The target is the ribosomal silencing factor RsfS from Gammaproteobacteria.

Target sequence: MNAQPVLDAEALRDLAVSVLDDAKGEDIQVIDLRDRSSFADFMIVASGNSTRQVKAMADRLVQRAKAAGVQPLGVEGEREAEWVLVDLVDVVVHLMLPQTRAFYNIEKLWSAPPASQSAQI

Starting nanobody, numbered sequentially along its chain: ELQLVESGGGLVQAGGSLTVSCAASGFTFSSYVLHWSRQAPGKERELVATINIYGNTVYADTVKGRFTISRDNAKNTLYLQMNSLKPEDTAMYYCARPKRPFSFLLYWGQGTQVTVSG

The two are predicted to dock like this:
Amino acid sequence: MNAQPVLDAEALRDLAVSVLDDAKGEDIQVIDLRDRSSFADFMIVASGNSTRQVKAMADRLVQRAKAAGVQPLGVEGEREAEWVLVDLVDVVVHLMLPQTRAFYNIEKLWSAPPASQSAQI
Amino acid sequence: ELQLVESGGGLVQAGGSLTVSCAASGFTFSSYVLHWSRQAPGKERELVATINIYGNTVYADTVKGRFTISRDNAKNTLYLQMNSLKPEDTAMYYCARPKRPFSFLLYWGQGTQVTVSG
């Protein structure tokens, strides 16, 4: 059990956004999952313009999360770095090349459904 | 034990329609994002369609407007309705579930063959 306070989900979200912004991440989008998923509170999607930038963004995010007492549950895709997932439990972060992001369209997947097709979320 | 069992594949004429199904067991079906992927001979596996736990869907550009993914949580079954089939849709079709809720590492079924002639 850590003696230090654990960041709440909102503070972790803000830390992650700050890290990505400082790393010159582009099109940083935050999706509130609290009424949509029991597995995370926030999803963050951001772009890097090269695989090197995507990897650097991911590395800095992992470093800063660990320094704040948050151990990532997992990091996926870092070898190719066209799409890196950094799973910080309460916050899941997708870092992608812009074309990869457009292709998989995960923002649409987690957006509110059209009103005529869904129950309220 | 996690199981994903695809069925419903077969031979179909170009322009025709086919529905493939995936029977799932061994996990809480309604709690997972689910995927259909396909692999044509000599090609890499590609993602075809995704449906989340609320029924929101995304599709590969090559199948938009022709394919529909759906889920029946009461029957633990995932579906892919394929319309206006083309010979290039010929592939082994796989149902897939993420290893963790947001992972893009996937558990796969054994696949069902769809062959489009003409």
């Amino acid at each position: 059990m850590n003696a230090q306070p654990v960041l709440d989900a909102e503070a972790l979200r803000d830390l992650a956004v700050s890290v990505l912004d400082d790393a010159k991440g582009e099109d940083i989008q935050v999706i509130d999952l609290r009424d949509r998923s029991s597995f995370a509170d926030f999803m963050i999607v951001a772009s890097g313009n090269s695989t090197r930038q995507v990897k650097a963004m991911a590395d800095r995010l992992v470093q800063r999360a660990k320094a704040a007492g948050v151990q990532p549950l997992g990091v996926e895709g870092e070898r190719e770095a066209e799409w890196v997932l950094v799973d910080l439990v309460d916050v899941v972060v997708h870092l992608m090349l812009p074309q990869t992001r457009a292709f998989y369209n995960i923002e649409k997947l987690w957006s509110a459904p059209p009103a005529s097709q869904s129950a309220q979320i | 034990e996690l199981q994903l069992v695809e069925s419903g594949g077969g031979l179909v004429q170009a322009g025709g329609s086919l529905t493939v199904s995936c029977a799932a067991s061994g996990f809480t079906f309604s709690s997972y994002v689910l995927h259909w992927s396909r692999q044509a001979p000599g090609k890499e596996r590609e993602l075809v369609a995704t449906i989340n736990i609320y029924g929101n869907t995304v599709y590969a550009d090559t199948v938009k407007g022709r394919f529909t993914i759906s889920r029946d949580n009461a029957k633990n079954t995932l579906y892919l309705q394929m319309n206006s089939l083309k010979p290039e849709d010929t592939a082994m079709y796989y149902c897939a579930r993420p290893k963790r809720p947001f992972s893009f590492l996937l558990y796969w079924g054994q696949g069902t063959q769809v062959t489009v002639s003409g």

All structures and binding outcomes here are computed predictions, not measurements.

The first trial is I51L, in CDR2, where the binder's Ile51 only grazes the target's Leu109. When I51L is introduced, the predicted complex is weaker, and the starting design remains the running best. The variant has no reliable pose. With so little contact to lose, the likelier cause is that isoleucine's shape helps support the loop.

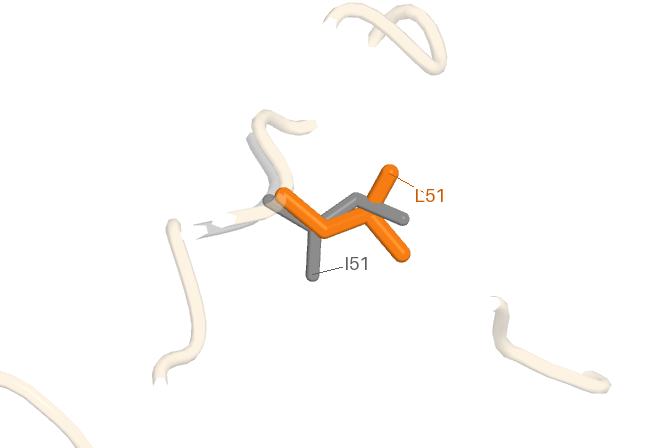
I51L, with the old side chain gray and the new one orange; target residues, blue in the close-ups, are too distant to be drawn here. The close-ups each come from a single predicted structure, whose polar contacts are dashed; the text goes by what most predictions agree on, which may be fewer bonds.

Next is V58Y/F102D. The binder's Val58, in CDR2, rests against the target's Lys108 and Leu109, while Phe102, in CDR3, sits among the target's Leu33, Phe39, Ala40, Met43, Val92 and Trp110. Set against the running best, the variant is predicted to bind far more weakly. Its placement is uncertain. Burying a charge in a nonpolar pocket is probably costly, but the two changes cannot be separated here.

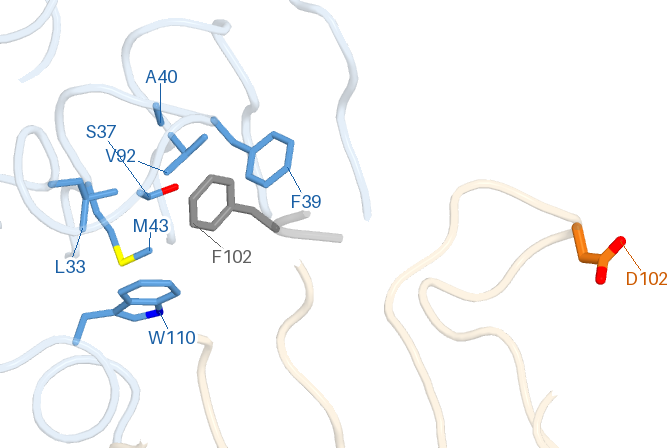
F102D laid onto the earlier design's pose, with target residues including Phe39, Met43, Val92 and Trp110.

I51P returns to the binder's Ile51 and its glancing contact with the target's Leu109. In this model, I51P appears to leave the nanobody far worse at binding. No dependable pose emerges. Proline restricts the backbone and lacks an amide hydrogen, so it may distort the start of CDR2 more than leucine does.

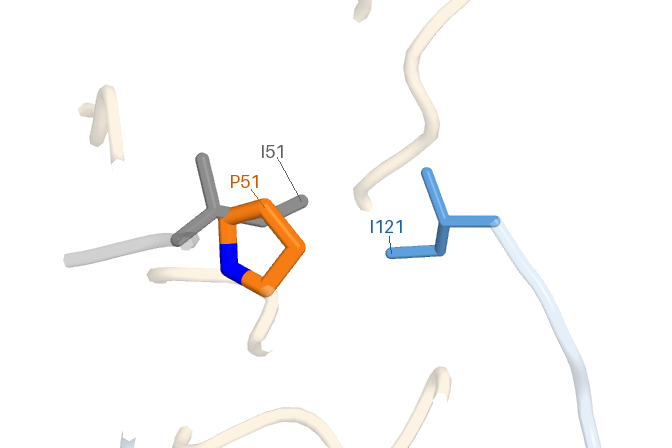
I51P, with the target's Ile121.

L105H alters a CDR3 leucine that lies against the target's Glu76. For this variant, the predicted affinity holds about steady, and the leucine stays. His105 touches the same glutamate, which suggests that this spot does not need a strictly nonpolar side chain.

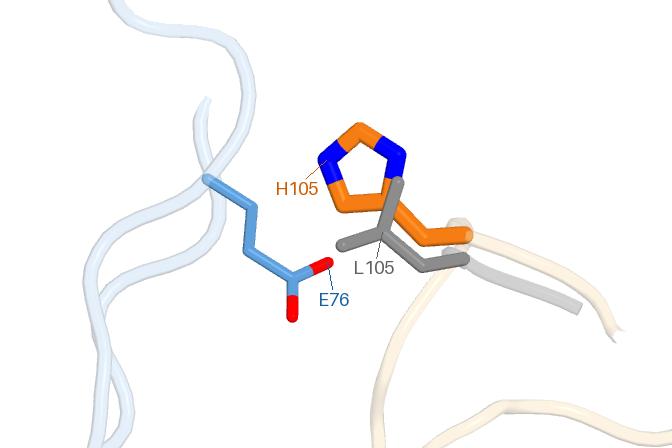
L105H, with the target's Glu76.

V58E puts an acid in place of the valine beside the target's Lys108 and Leu109. With this change, the modelled complex is weaker. The variant cannot be placed reliably. Glutamate could in principle pair with the lysine, but giving up a compact nonpolar contact with the target helix probably costs more.

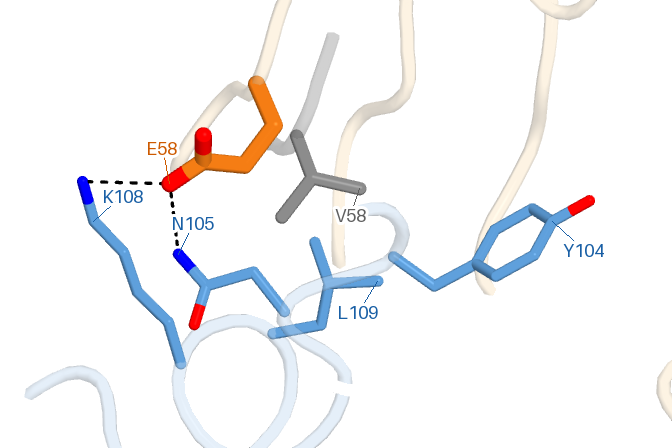
V58E, with the target's Tyr104, Asn105, Lys108 and Leu109.

F104I changes the binder's Phe104, in CDR3, which touches the target's Glu76, Gly77, Trp83 and Leu85 and hydrogen-bonds to Glu76 through its backbone. Compared with the running best, the variant is predicted to bind far more tightly, and F104I is carried forward.

Ile104 keeps the hydrogen bond and the contacts with Glu76 and Trp83. Elsewhere, the binder's Ile53 and Tyr54 now reach the target's Trp110, and its Arg100 reaches the target's Leu73, although Tyr54 loses a hydrogen bond to the target's Asp35 backbone. The smaller side chain plausibly lets the whole nanobody settle into a better fit.

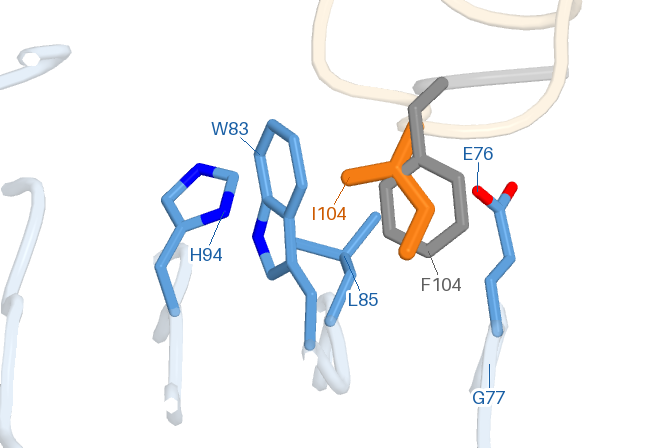
F104I, with the target's Glu76, Gly77, Trp83, Leu85 and His94.

Y54F/F102Y removes a hydroxyl from one ring and adds one to another. The binder's Tyr54, in CDR2, hydrogen-bonds to the target's Arg36 backbone and touches Arg36, Trp110 and Pro114, while the binder's Phe102 fills the nonpolar pocket. In the model, the pair leaves the nanobody far worse at binding.

Phe54 keeps its neighbours and adds the target's Ser37, but loses the hydrogen bond. Tyr102 touches only the target's Phe39, Asp87 and Val92, and the binder's Ser31 parts from Phe39. The lost bond, a hydroxyl poorly suited to the pocket, or both could be responsible.

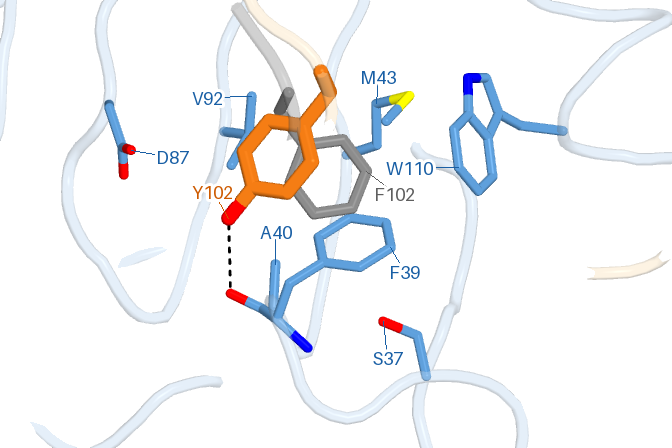
F102Y, with target residues including Phe39, Asp87, Val92 and Trp110.

N56L replaces a CDR2 asparagine that hydrogen-bonds to the backbone of the target's Leu109 and Ala112. The computed affinity declines sharply. Leu56 lies against the target's Lys108 and Pro114 instead, and the binder's Tyr54 trades the target's Trp110 for Pro113. Leucine's side chain cannot form hydrogen bonds, and its new packing apparently does not compensate.

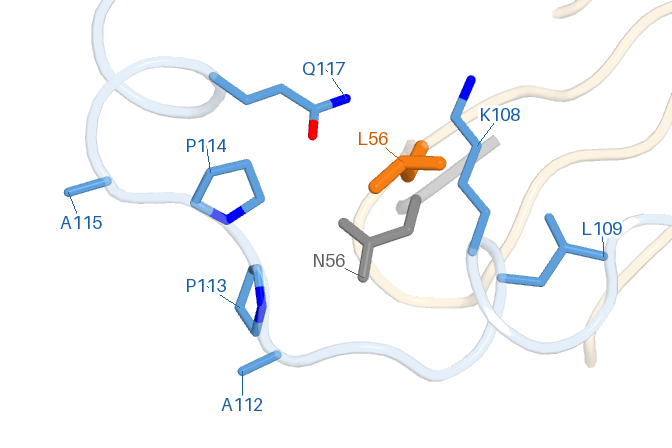
N56L, with target residues including Lys108, Leu109, Ala112 and Pro114.

N52S/F102M involves both CDR2 and CDR3. The binder's Asn52 hydrogen-bonds to the target's Leu109 backbone and touches Leu109 and Trp110, and the binder's Phe102 still occupies its pocket. When both changes are introduced, the predicted complex is tighter, and they join F104I in the running best.

Ser52 keeps the hydrogen bond and the Leu109 contact, while Met102 touches the target's Phe39, Val92 and Trp110. The binder's Asn56 and the backbone of its Thr57 gain hydrogen bonds to the target's Lys108, and framework Leu47 reaches the target's Phe103. A smaller residue at 52 or a more flexible one at 102 may let CDR2 sit closer to the helix, but neither change can be credited alone.

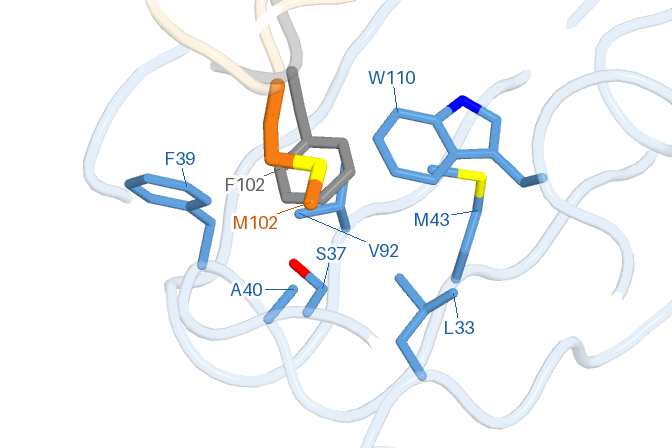
F102M, with target residues including Phe39, Met43, Val92 and Trp110.

V58Y is now tried alone, at a valine that touches the target's Asn105, Lys108 and Leu109. Next to the running best, this variant is expected to bind far more weakly. It yields no trustworthy pose, and the ring is probably too large for the space against the helix. The earlier V58Y/F102D result therefore cannot simply be blamed on the aspartate.

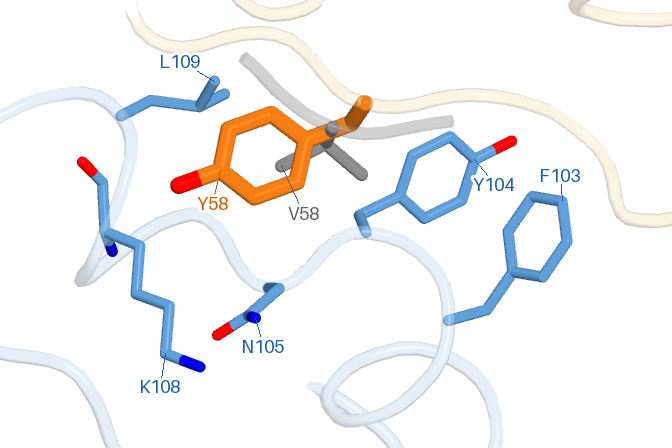
V58Y, with the target's Phe103, Tyr104, Asn105, Lys108 and Leu109.

M102V shortens the binder residue that meets the target's Phe39, Val92 and Trp110. In this model, it appears to leave the nanobody about as good at binding, so methionine stays. Val102 keeps Phe39 and Val92 but no longer reaches Trp110. The binder also loses Ser31's contact with the target's Phe39, Arg100's with Leu73, and Leu105's backbone hydrogen bond to Glu76. The contacts do not explain the level result, though the pocket seems to accept nonpolar side chains of different sizes.

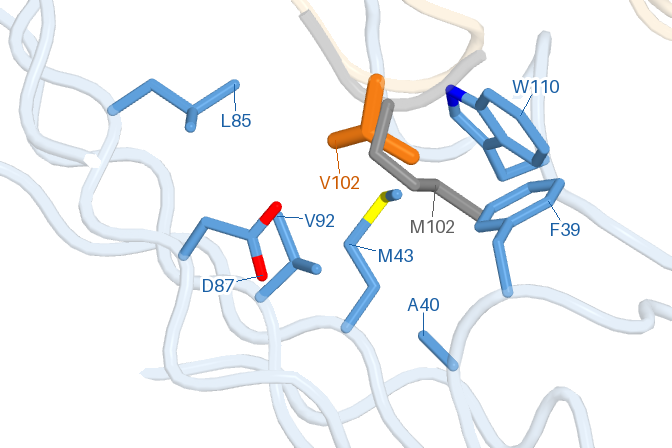
M102V, with target residues including Phe39, Met43, Val92 and Trp110.

S103T adds a methyl group to the CDR3 serine that hydrogen-bonds to the target's Glu76. For this variant, the predicted affinity falls steeply. There is no reliable pose to inspect. Threonine keeps the hydroxyl, but its branch may crowd the loop or turn that hydroxyl away from the glutamate.

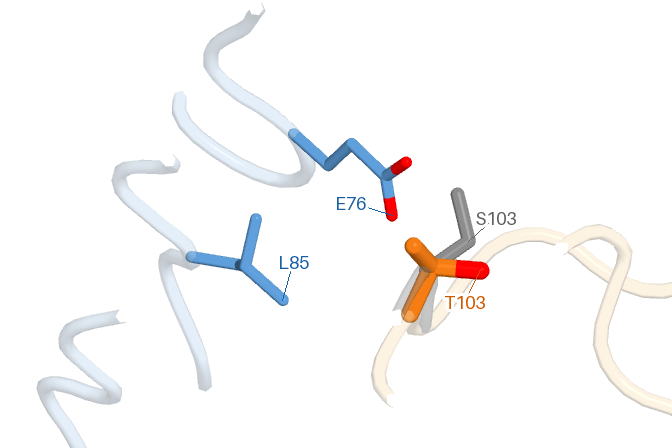
S103T, with the target's Glu76 and Leu85.

V33N places an amide in CDR1, where the binder's Val33 leans on the target's Trp110. With V33N in place, the modelled complex is tighter, and the variant becomes the running best. Asn33 touches the same tryptophan, so the contacts offer no clear explanation. A small polar group may simply suit the edge of this nonpolar patch.

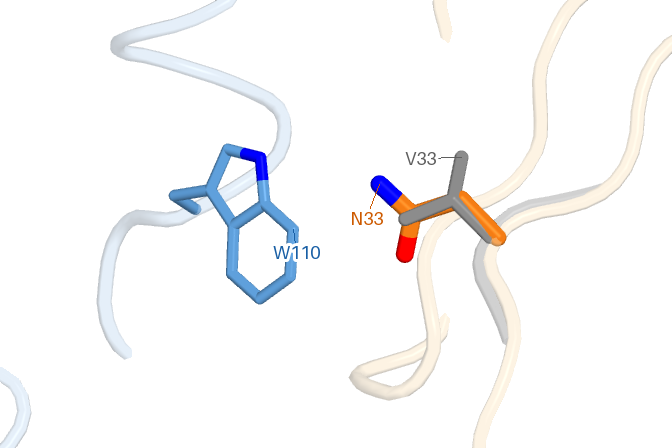
V33N, with the target's Trp110.

P101I replaces the CDR3 proline that rests on the target's Phe39. Against the running best, the variant is predicted to bind more weakly. Ile101 still touches Phe39, but the binder's Ser31 and Asn33 lose their respective contacts with the target's Phe39 and Trp110. Proline's compact, rigid ring probably holds CDR3 in a shape that lets CDR1 approach.

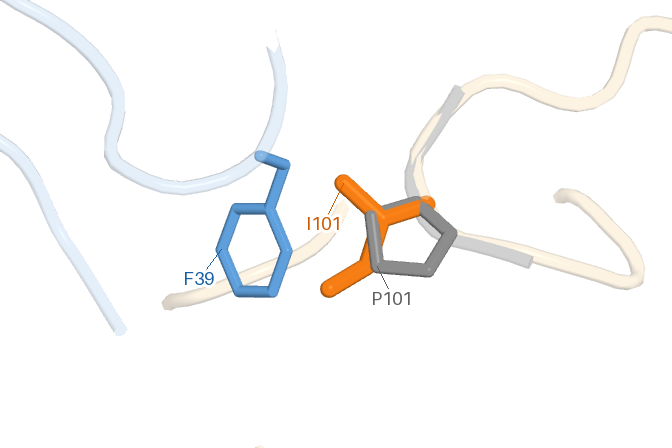
P101I, with the target's Phe39.

S52W changes the CDR2 serine that touches the target's Leu109 and hydrogen-bonds to its backbone. In the model, S52W leaves the nanobody far worse at binding. The variant's position on the target is unresolved. An indole probably cannot fit where both serine and asparagine reach the target backbone.

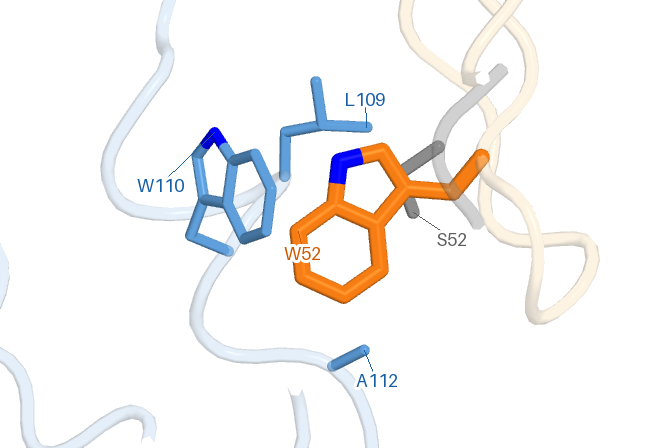
S52W, with the target's Leu109, Trp110 and Ala112.

R100I swaps out the CDR3 arginine that touches the target's Leu73 and forms salt bridges with its Glu76 and Asp87. The computed affinity declines, and the arginine stays. Ile100 makes no lasting contact with the target, most likely because it has neither the reach nor the charge for this acidic patch.

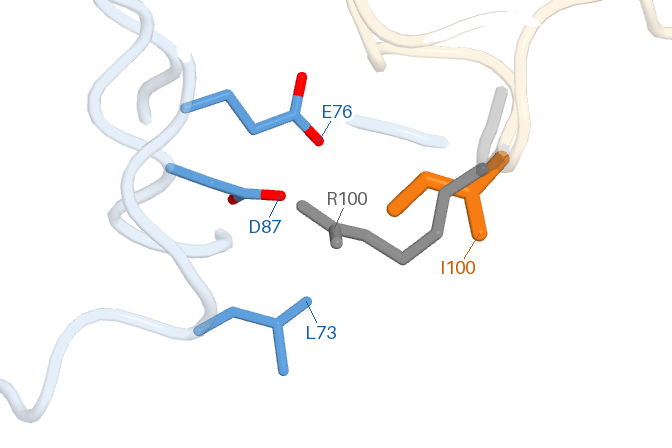
R100I, with the target's Leu73, Glu76 and Asp87.

The best design overall carries V33N/N52S/F102M/F104I. It is predicted to bind far better than the starting nanobody, and its interface is modelled with confidence.

Final sequence: ELQLVESGGGLVQAGGSLTVSCAASGFTFSSYNLHWSRQAPGKERELVATISIYGNTVYADTVKGRFTISRDNAKNTLYLQMNSLKPEDTAMYYCARPKRPMSILLYWGQGTQVTVSG

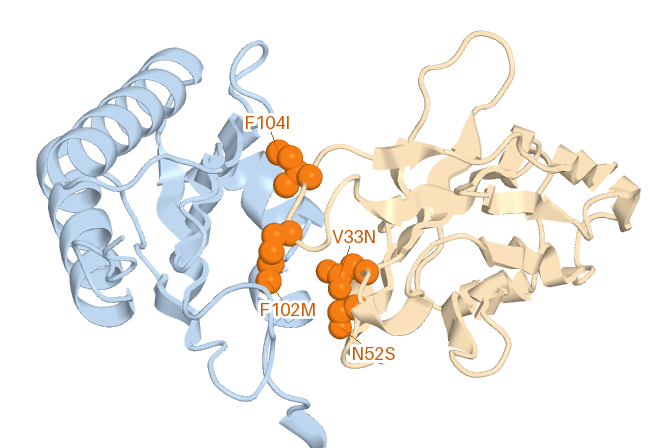
The whole final complex, with the target pale blue, the binder pale orange and the side chains that differ from the start as orange spheres.

The predictions favor a binder whose CDR3 covers both the target's nonpolar pocket and the acidic patch beside it. For the pocket formed by Phe39, Val92 and Trp110, they favor a nonpolar residue at binder position 102, where methionine and valine fare alike, with proline before it at 101. Aspartate and tyrosine at 102 appear only in poorly ranked double changes, so the case against them is less certain. Around the target's Glu76 and Asp87, the favored binder residues are Arg100 for its charge and Ser103 for its small hydrogen-bonding side chain. At binder position 104, facing the target's Trp83, isoleucine is strongly preferred to phenylalanine, while 105 accepts leucine or histidine.

Along the target's Lys108 to Trp110, the predictions favor compact binder side chains: small polar ones at 52 and 56 to bond with the target backbone, valine at 58 and asparagine at 33, with Ile51 retained as a likely support. They disfavor large rings at 52 or 58, an acid at 58, leucine or proline at 51, threonine at 103, and nonpolar replacements for Asn56 or Arg100.